The target is pyridoxal phosphate homeostasis protein from an unclassified member of the Acidobacteriota.

Target sequence: MIADRVAAVRERITRAAKRASRPPEKVTLLAVSKTFPPEAVREAYAAGVRDFGENRVQEAETKVPVLADLAKAGLHWHLVGHLQSNKARRAVALFEWIESLDGVDLARRLARVGEETARAVRALVQVDLAEEDAKSGLPEAELMAGLEAMRGLAPLRVEGLMVLPPYFDDPQAARPFFRRLRELRDQALAAGLLAGGELSMGMSHDLEVAVEEGATIVRVGTAIFGERPPREA

Starting nanobody, numbered sequentially along its chain: QVQLQESGGGLVQPGGSLRLSCAASGFTDSIAGMRWYRQAPGEEREFVAFIHVKIGYTNYADSVKGRFTISRDNGKNTLYLQMNSLKPEDTAVYFCVAVLVSGAKSWGQGTQVTVSS

Co-folded model of the target and the binder:
Amino acid sequence: MIADRVAAVRERITRAAKRASRPPEKVTLLAVSKTFPPEAVREAYAAGVRDFGENRVQEAETKVPVLADLAKAGLHWHLVGHLQSNKARRAVALFEWIESLDGVDLARRLARVGEETARAVRALVQVDLAEEDAKSGLPEAELMAGLEAMRGLAPLRVEGLMVLPPYFDDPQAARPFFRRLRELRDQALAAGLLAGGELSMGMSHDLEVAVEEGATIVRVGTAIFGERPPREA
Amino acid sequence: QVQLQESGGGLVQPGGSLRLSCAASGFTDSIAGMRWYRQAPGEEREFVAFIHVKIGYTNYADSVKGRFTISRDNGKNTLYLQMNSLKPEDTAVYFCVAVLVSGAKSWGQGTQVTVSS
Repeated sequence: MIADRVAAVRERITRAAKRASRPPEKVTLLAVSKTFPPEAVREAYAAGVRDFGENRVQEAETKVPVLADLAKAGLHWHLVGHLQSNKARRAVALFEWIESLDGVDLARRLARVGEETARAVRALVQVDLAEEDAKSGLPEAELMAGLEAMRGLAPLRVEGLMVLPPYFDDPQAARPFFRRLRELRDQALAAGLLAGGELSMGMSHDLEVAVEEGATIVRVGTAIFGERPPREA
Repeated sequence: QVQLQESGGGLVQPGGSLRLSCAASGFTDSIAGMRWYRQAPGEEREFVAFIHVKIGYTNYADSVKGRFTISRDNGKNTLYLQMNSLKPEDTAVYFCVAVLVSGAKSWGQGTQVTVSS
């Protein structure tokens, strides 16, 4: 049952936060609902989840309007997948948060759309620490200059950083990536380059390691919804 | 400034091995990552291998996985590329690149690797 799985994930977060001497309430559980129907979102919401992530604008367009009652009641939508620039207007219409900001050109586009539509645009910059070709994310070496170029692009607010490390069988192998993202966040804050201190990192497999290293948002799909939908997505 | 000098290139038969070195000098504390690239005649530069200085994570182009190994020495001032099971397709000028924490890149001069019978 989704409710039992949400409770189990929250217990994992609580234990990891306590081991790290962190208040568990500083960690937001983001339920990644890609490939699952709106009914699964309603079930997780009934279990107390308020933050939901989608990978694709097109899929979110089929779900977000159907769930408008929950958005009015406090559900927050996050885009966590790659955003093509030509979909920026559609994304701003659907998502309160864009966690996958990967370049200055996209940031300027989002700021212009937000201004034209009078909508706040909250973002995290996705950082590429692994240098895997064809992956999304702003390369680490470009991060500080990129954040500087994003300053003053109201109504865009860059409130933190996000990372998606390579997959590792051993969750502990992701720890250096999470630690490095925290270090970059701290550096950027000290330089006045971020509007907030969010660290979106950690998923079903490695969320404990991410929480121990300072995650403020963990992105959990499989551990809440299971591995496959019973019907075609 | 960071200066890079490659060495270890040469002529080798197919199936042979070479070890390339890249000595870094100057403001080496500013290096965030190091890479090897290669360029065959008439071709664009091609990524070969990467090592993250802080994390230690390594990554390779598909064409060299399992045959090439990137590493750094004690003291972290020398980058290596161990190239095994060399093929004629590996013939190229190999470049060392340092990526600095500022975002700037520093390139070496290149060293020629020729794989032929």

All structures and binding outcomes here are predicted from models of the complex, not measured.

Problem: The starting nanobody is the first baseline, and with no reliable pose on the target, it has no contacts to assign. Does Phe50Tyr, which adds a hydroxyl to a ring in its CDR2, undermine predicted binding?

Solution: Yes, it undermines it, and Phe50 stays. The mutant has no reliable pose either, so contacts cannot explain the loss.

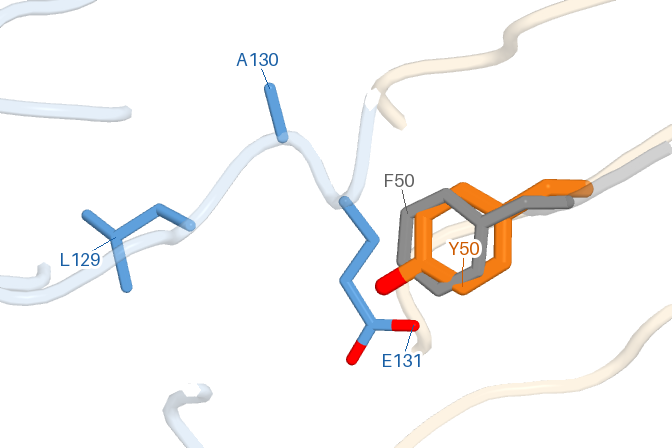
Phe50Tyr is shown with the old side chain in gray, the new one in orange, and target residues Leu129, Ala130 and Glu131 in blue. These views use one predicted model apiece and draw its polar contacts as dashes; the text counts only contacts that most of the models share.

Problem: Tyr57Ile trades another CDR2 aromatic, also without known partners, for a branched aliphatic side chain. Is predicted binding preserved?

Solution: No, it is reduced, and Tyr57 is kept. The ring or its hydroxyl may be useful, but neither design is placed firmly enough to show how.

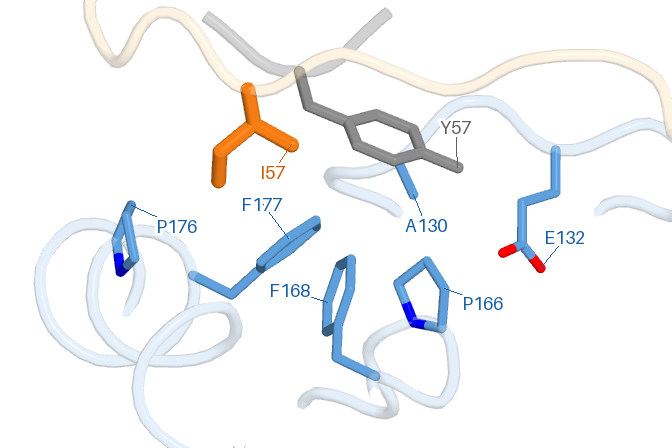
Tyr57Ile is shown with target residues including Glu132, Pro166, Phe168 and Phe177.

Problem: Ile55Tyr makes the opposite exchange nearby in CDR2, where contacts are equally uncertain. Is this mutant predicted to bind less well than the baseline?

Solution: Yes, less well, so Ile55 remains. Tyrosine is bulkier and more polar, but the pose is too doubtful to blame either property.

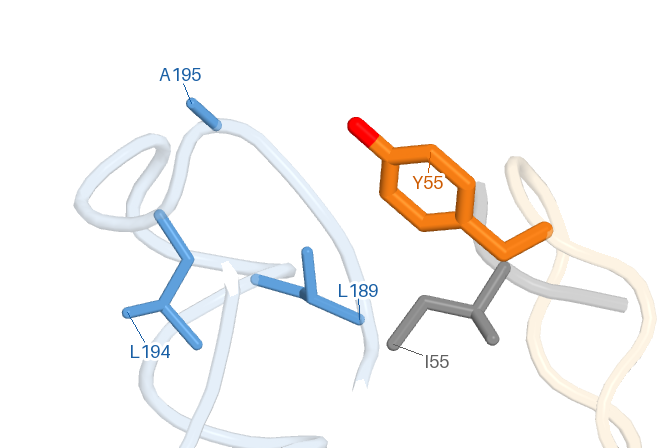
Ile55Tyr is shown near target Leu189, Leu194 and Ala195, with the old binder laid onto the new pose.

Problem: Gly103Asp puts a negative charge on a flexible CDR3 position with no established contacts. Does it weaken modelled binding?

Solution: Yes, it does, and the substitution is dropped. The nanobody still finds no convincing placement, which leaves the cause open.

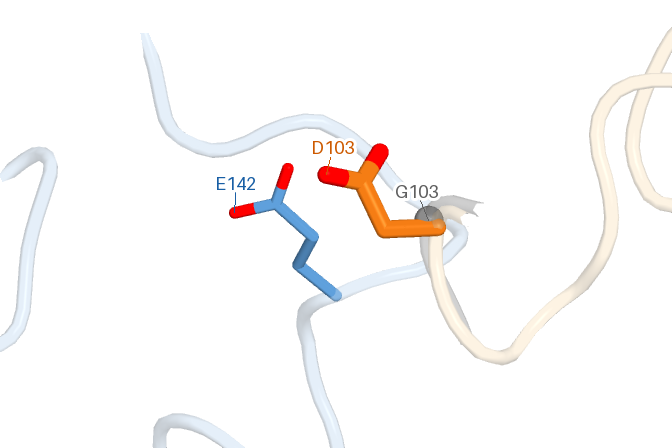
Gly103Asp is shown near target Glu142, with the old binder laid onto the new pose.

Problem: Asn59Gln lengthens a CDR2 amide, whose partners are unknown, by one methylene. Does predicted binding survive this conservative substitution intact?

Solution: No, it is reduced, and the starting design remains the baseline. Again there is no dependable pose to supply a reason.

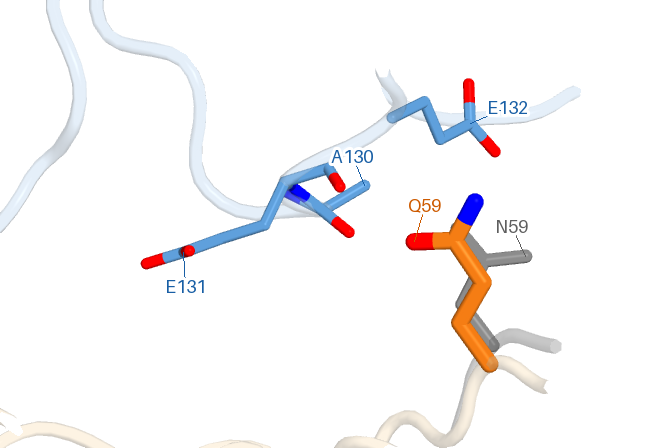
Asn59Gln is shown with target Ala130, Glu131 and Glu132.

Problem: Lys54Ile replaces a positively charged CDR2 residue, with no defined contacts, by a hydrophobic one. Is the mutant expected to bind less well than the baseline?

Solution: No, it is predicted to bind better, and it becomes the baseline. The nanobody now takes a credible pose, with Ile54 resting against Arg180 on a target helix. Lysine probably suffers repulsion from that arginine, whereas isoleucine can lie along the nonpolar part of its side chain.

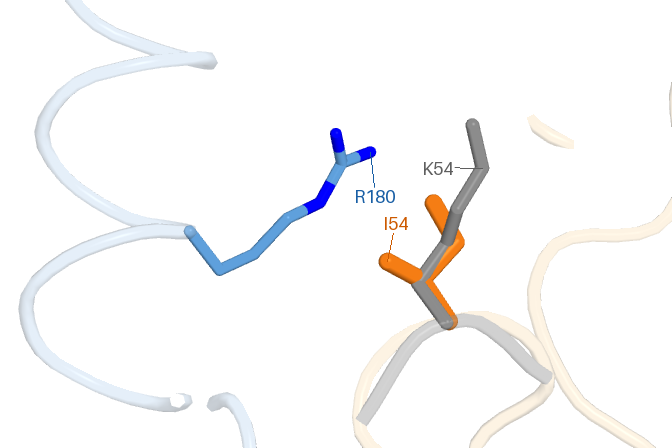
Lys54Ile is shown with target Arg180.

Problem: Gly33 in CDR1 makes no consistent contact with the target. Does Gly33Asn undermine what the baseline is predicted to do well?

Solution: No, it builds on it in the model and is carried forward. Asn33 forms a hydrogen bond to Glu131 in a target loop. The gain plausibly comes from offering that carboxylate an amide donor where glycine has no side chain.

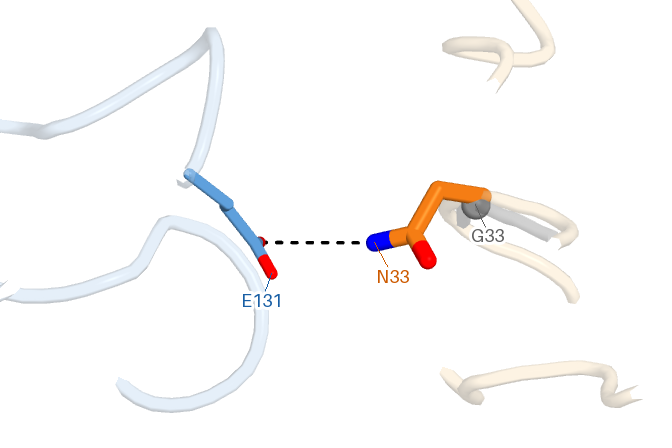
Gly33Asn is shown with target Glu131.

Problem: The binder's Tyr57 now lies against target Ala130, Glu132, Pro166, Phe168 and Phe177, and hydrogen bonds to Glu132. Its Gly103 shares a backbone-to-backbone hydrogen bond with target Ala141. Is predicted binding preserved when Tyr57Ala and Gly103Ser are made together?

Solution: No, it is greatly reduced, the pose becomes unreliable, and both are discarded. Removing a ring from a largely hydrophobic patch is a likely cause, but this mutant cannot separate that from the effect of the serine.

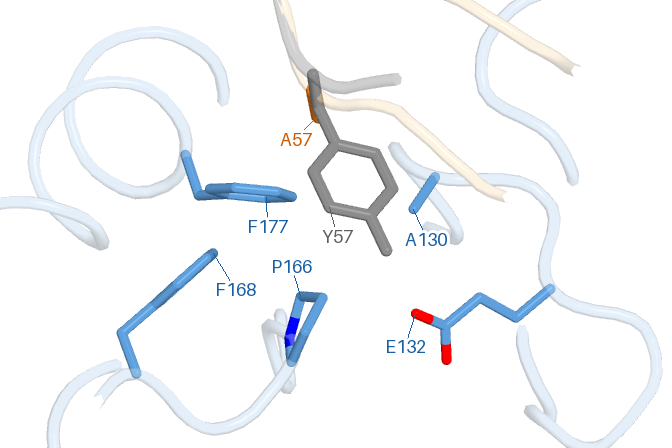
Tyr57Ala is shown with target Ala130, Glu132, Pro166, Phe168 and Phe177.

Problem: The binder's Phe50 sits against Ala130 and Glu131 in the target loop. Is the Phe50Leu mutant, still hydrophobic at this position, predicted to bind less well than the baseline?

Solution: Yes, far less well, and Phe50 is retained. The model no longer settles on a pose. Hydrophobicity alone seems insufficient, perhaps because a flat ring covers this loop in a way that a smaller, branched side chain cannot.

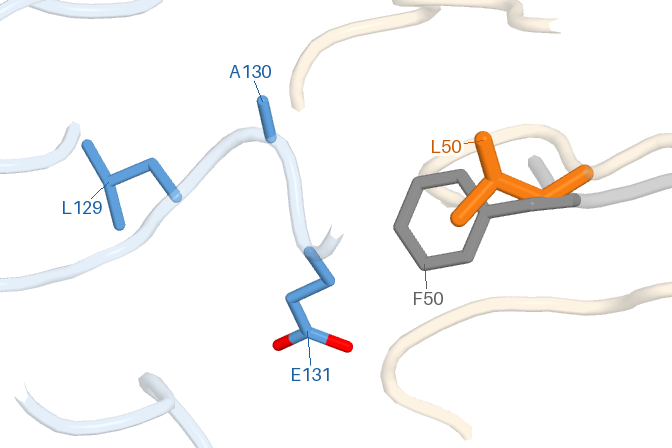
Phe50Leu is shown with target Leu129, Ala130 and Glu131.

Problem: Gly103Lys adds a long, positively charged side chain where the CDR3 backbone hydrogen bonds to that of target Ala141. Does it undermine the baseline's predicted binding?

Solution: Yes, it undermines it, so glycine stays. Lys103 leans on target Ala141 and Glu142, but the backbone hydrogen bond is gone and no salt bridge replaces it. Since aspartate also fares worse here, the position may be a poor home for added bulk with a charge of either sign.

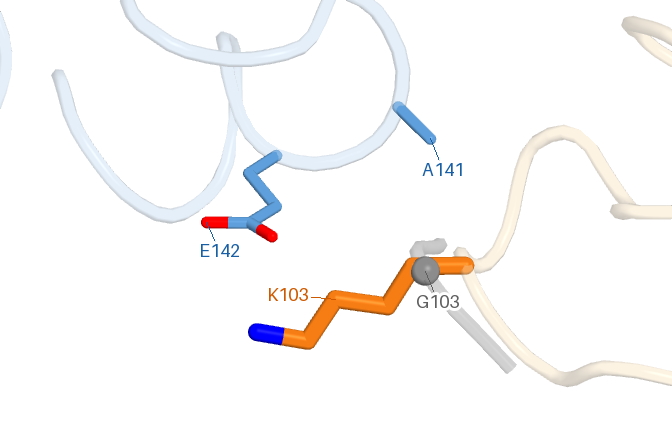
Gly103Lys is shown with target Ala141 and Glu142.

Problem: Phe50Asn puts a small polar amide in place of the binder ring that covers target Ala130 and Glu131. Is modelled binding maintained?

Solution: No, it falls sharply, no trustworthy pose remains, and the baseline is unchanged. With tyrosine and leucine also doing worse, position 50 appears to need an aromatic ring without a polar tip.

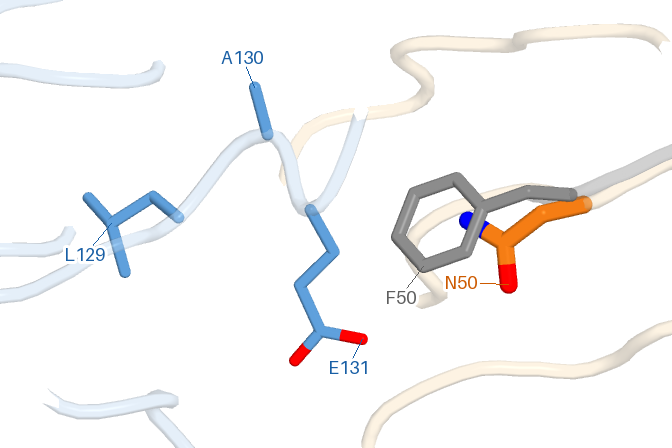
Phe50Asn is shown with target Leu129, Ala130 and Glu131.

Problem: The binder's Tyr57 hydrogen bonds to the acidic target residue Glu132 while touching Ala130, Pro166, Phe168 and Phe177. Is the positively charged Tyr57Arg mutant predicted to bind less well than the baseline?

Solution: Yes, much less well; it loses its defined pose and is set aside. Arginine could in principle pair with the glutamate, but it probably suits the proline and phenylalanines poorly. Tyrosine offers both an aromatic face and a hydrogen bond donor, a combination that isoleucine and alanine also lack.

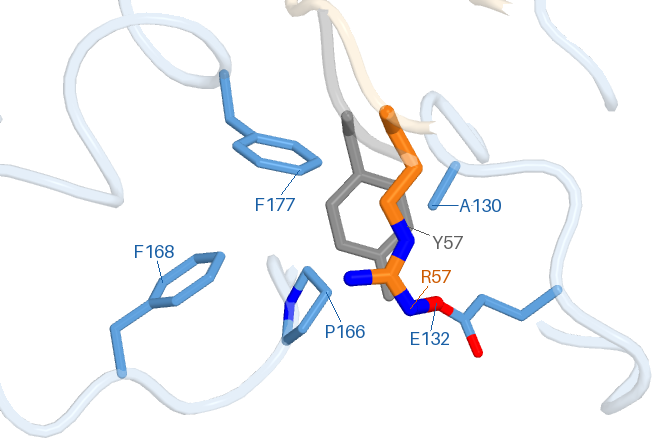
Tyr57Arg is shown with target Ala130, Glu132, Pro166, Phe168 and Phe177.

Problem: Ala32 in CDR1 has no lasting target contact, and Ser102 in CDR3 only grazes target Ala141. Do Ala32Leu and Ser102Asn together undercut the baseline's predicted binding?

Solution: No, they build on it, and both enter the baseline. Leu32 nestles against the target's helical Glu140 and Ala141, while Asn102 still only grazes Ala141. The gain comes even though binder Gly103 loses its backbone hydrogen bond to Ala141. The added leucine packing is a plausible explanation, but neither substitution is tested alone.

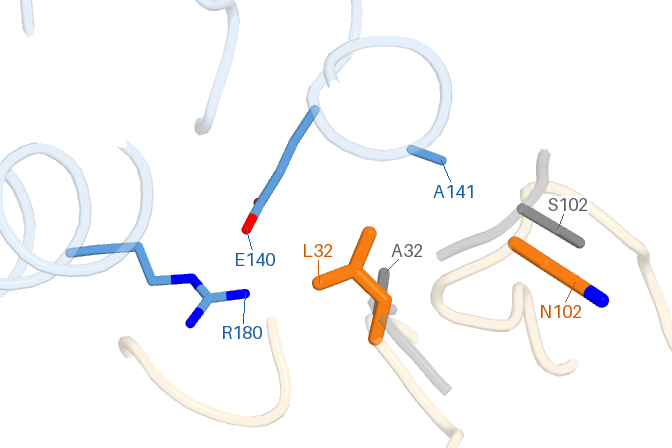
Ala32Leu and Ser102Asn are shown with target Glu140, Ala141 and Arg180.

Problem: In this baseline, the binder's Asn33 makes only faint contact with target Glu131. Is predicted binding preserved when Asn33Gly restores the original residue?

Solution: No, it is reduced, and Asn33 is kept. Gly33 makes no consistent contact, and binder Asn59 loses its hydrogen bond to the backbone of target Glu131. Asn33 may therefore help align the binder with this loop, contributing more than its own light contact suggests.

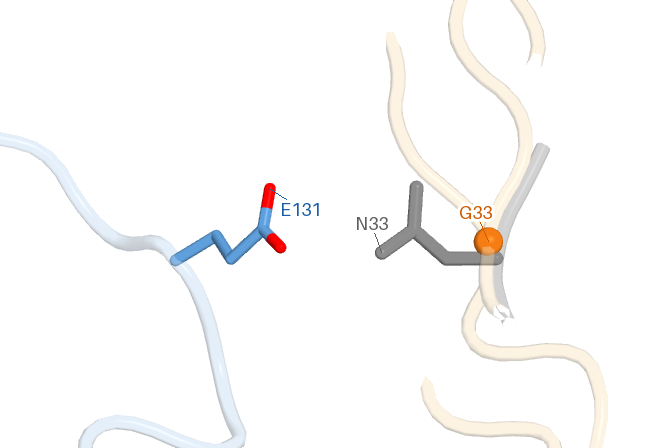
Asn33Gly is shown with target Glu131.

Problem: The binder's Gly103 now merely brushes target Ala141. Is the Gly103Ala mutant expected to bind less well than the baseline?

Solution: No, it is predicted to bind about as well, and the baseline keeps glycine. Ala103 fits against Ala141 without a clear benefit. A small, neutral methyl seems tolerable here, at least when there is no backbone hydrogen bond left to lose.

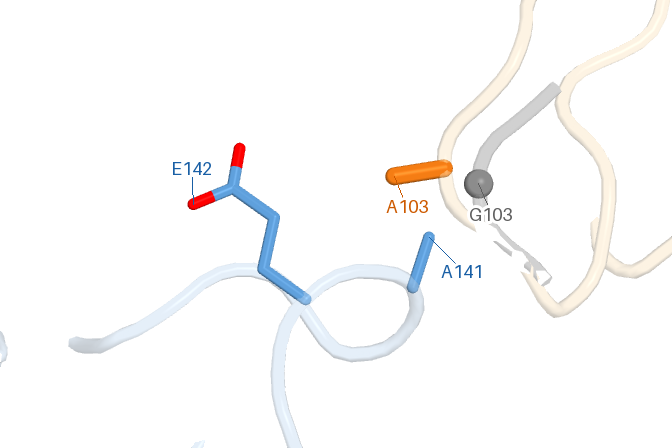
Gly103Ala is shown with target Ala141 and Glu142.

The best design overall carries Ala32Leu, Gly33Asn, Lys54Ile and Ser102Asn. It is predicted to bind far better than the starting nanobody, with moderate confidence in its modelled interface.

Final sequence: QVQLQESGGGLVQPGGSLRLSCAASGFTDSILNMRWYRQAPGEEREFVAFIHVIIGYTNYADSVKGRFTISRDNGKNTLYLQMNSLKPEDTAVYFCVAVLVNGAKSWGQGTQVTVSS

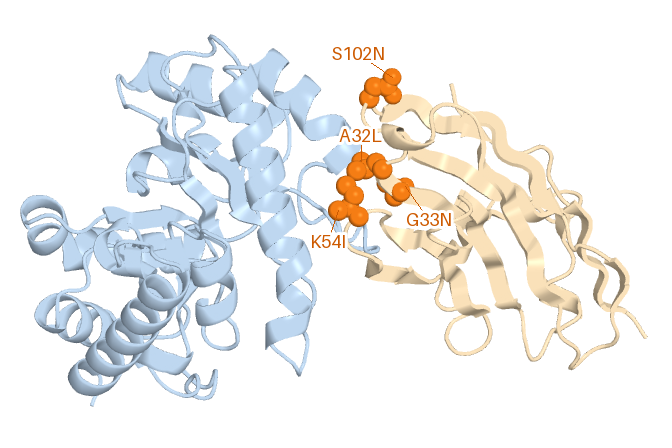
The whole final complex is shown with the target in pale blue, the binder in pale orange, and the side chains that differ from the start as orange spheres.

Against this target, the predictions favor an interface carried mainly by CDR2. Binder position 50 calls for phenylalanine over target Ala130 and Glu131. Position 57 calls for tyrosine, which meets target Ala130, Pro166, Phe168 and Phe177 and hydrogen bonds to Glu132. Isoleucine suits position 54, against target Arg180, and position 55, among target Leu129, Pro176, Phe177 and Arg180.

Around this core, the models favor polar partners for the target's glutamates. Target Glu131 forms a salt bridge with binder Arg35 and a hydrogen bond through its backbone with binder Asn59, and asparagine does better than glycine at nearby binder position 33. Target Glu140 hydrogen bonds to binder His52 and, with Ala141, provides a surface for binder Leu32. The case for Arg35 and His52 rests on contacts alone, and Leu32 is tested only alongside Asn102.

The predictions argue most strongly against losing the rings at binder positions 50 and 57. They also disfavor lysine at 54 and charged residues at 103, where glycine or alanine serves. Tyrosine at 50 or 55 and glutamine at 59 fare worse too, although those comparisons come from designs without a reliable pose.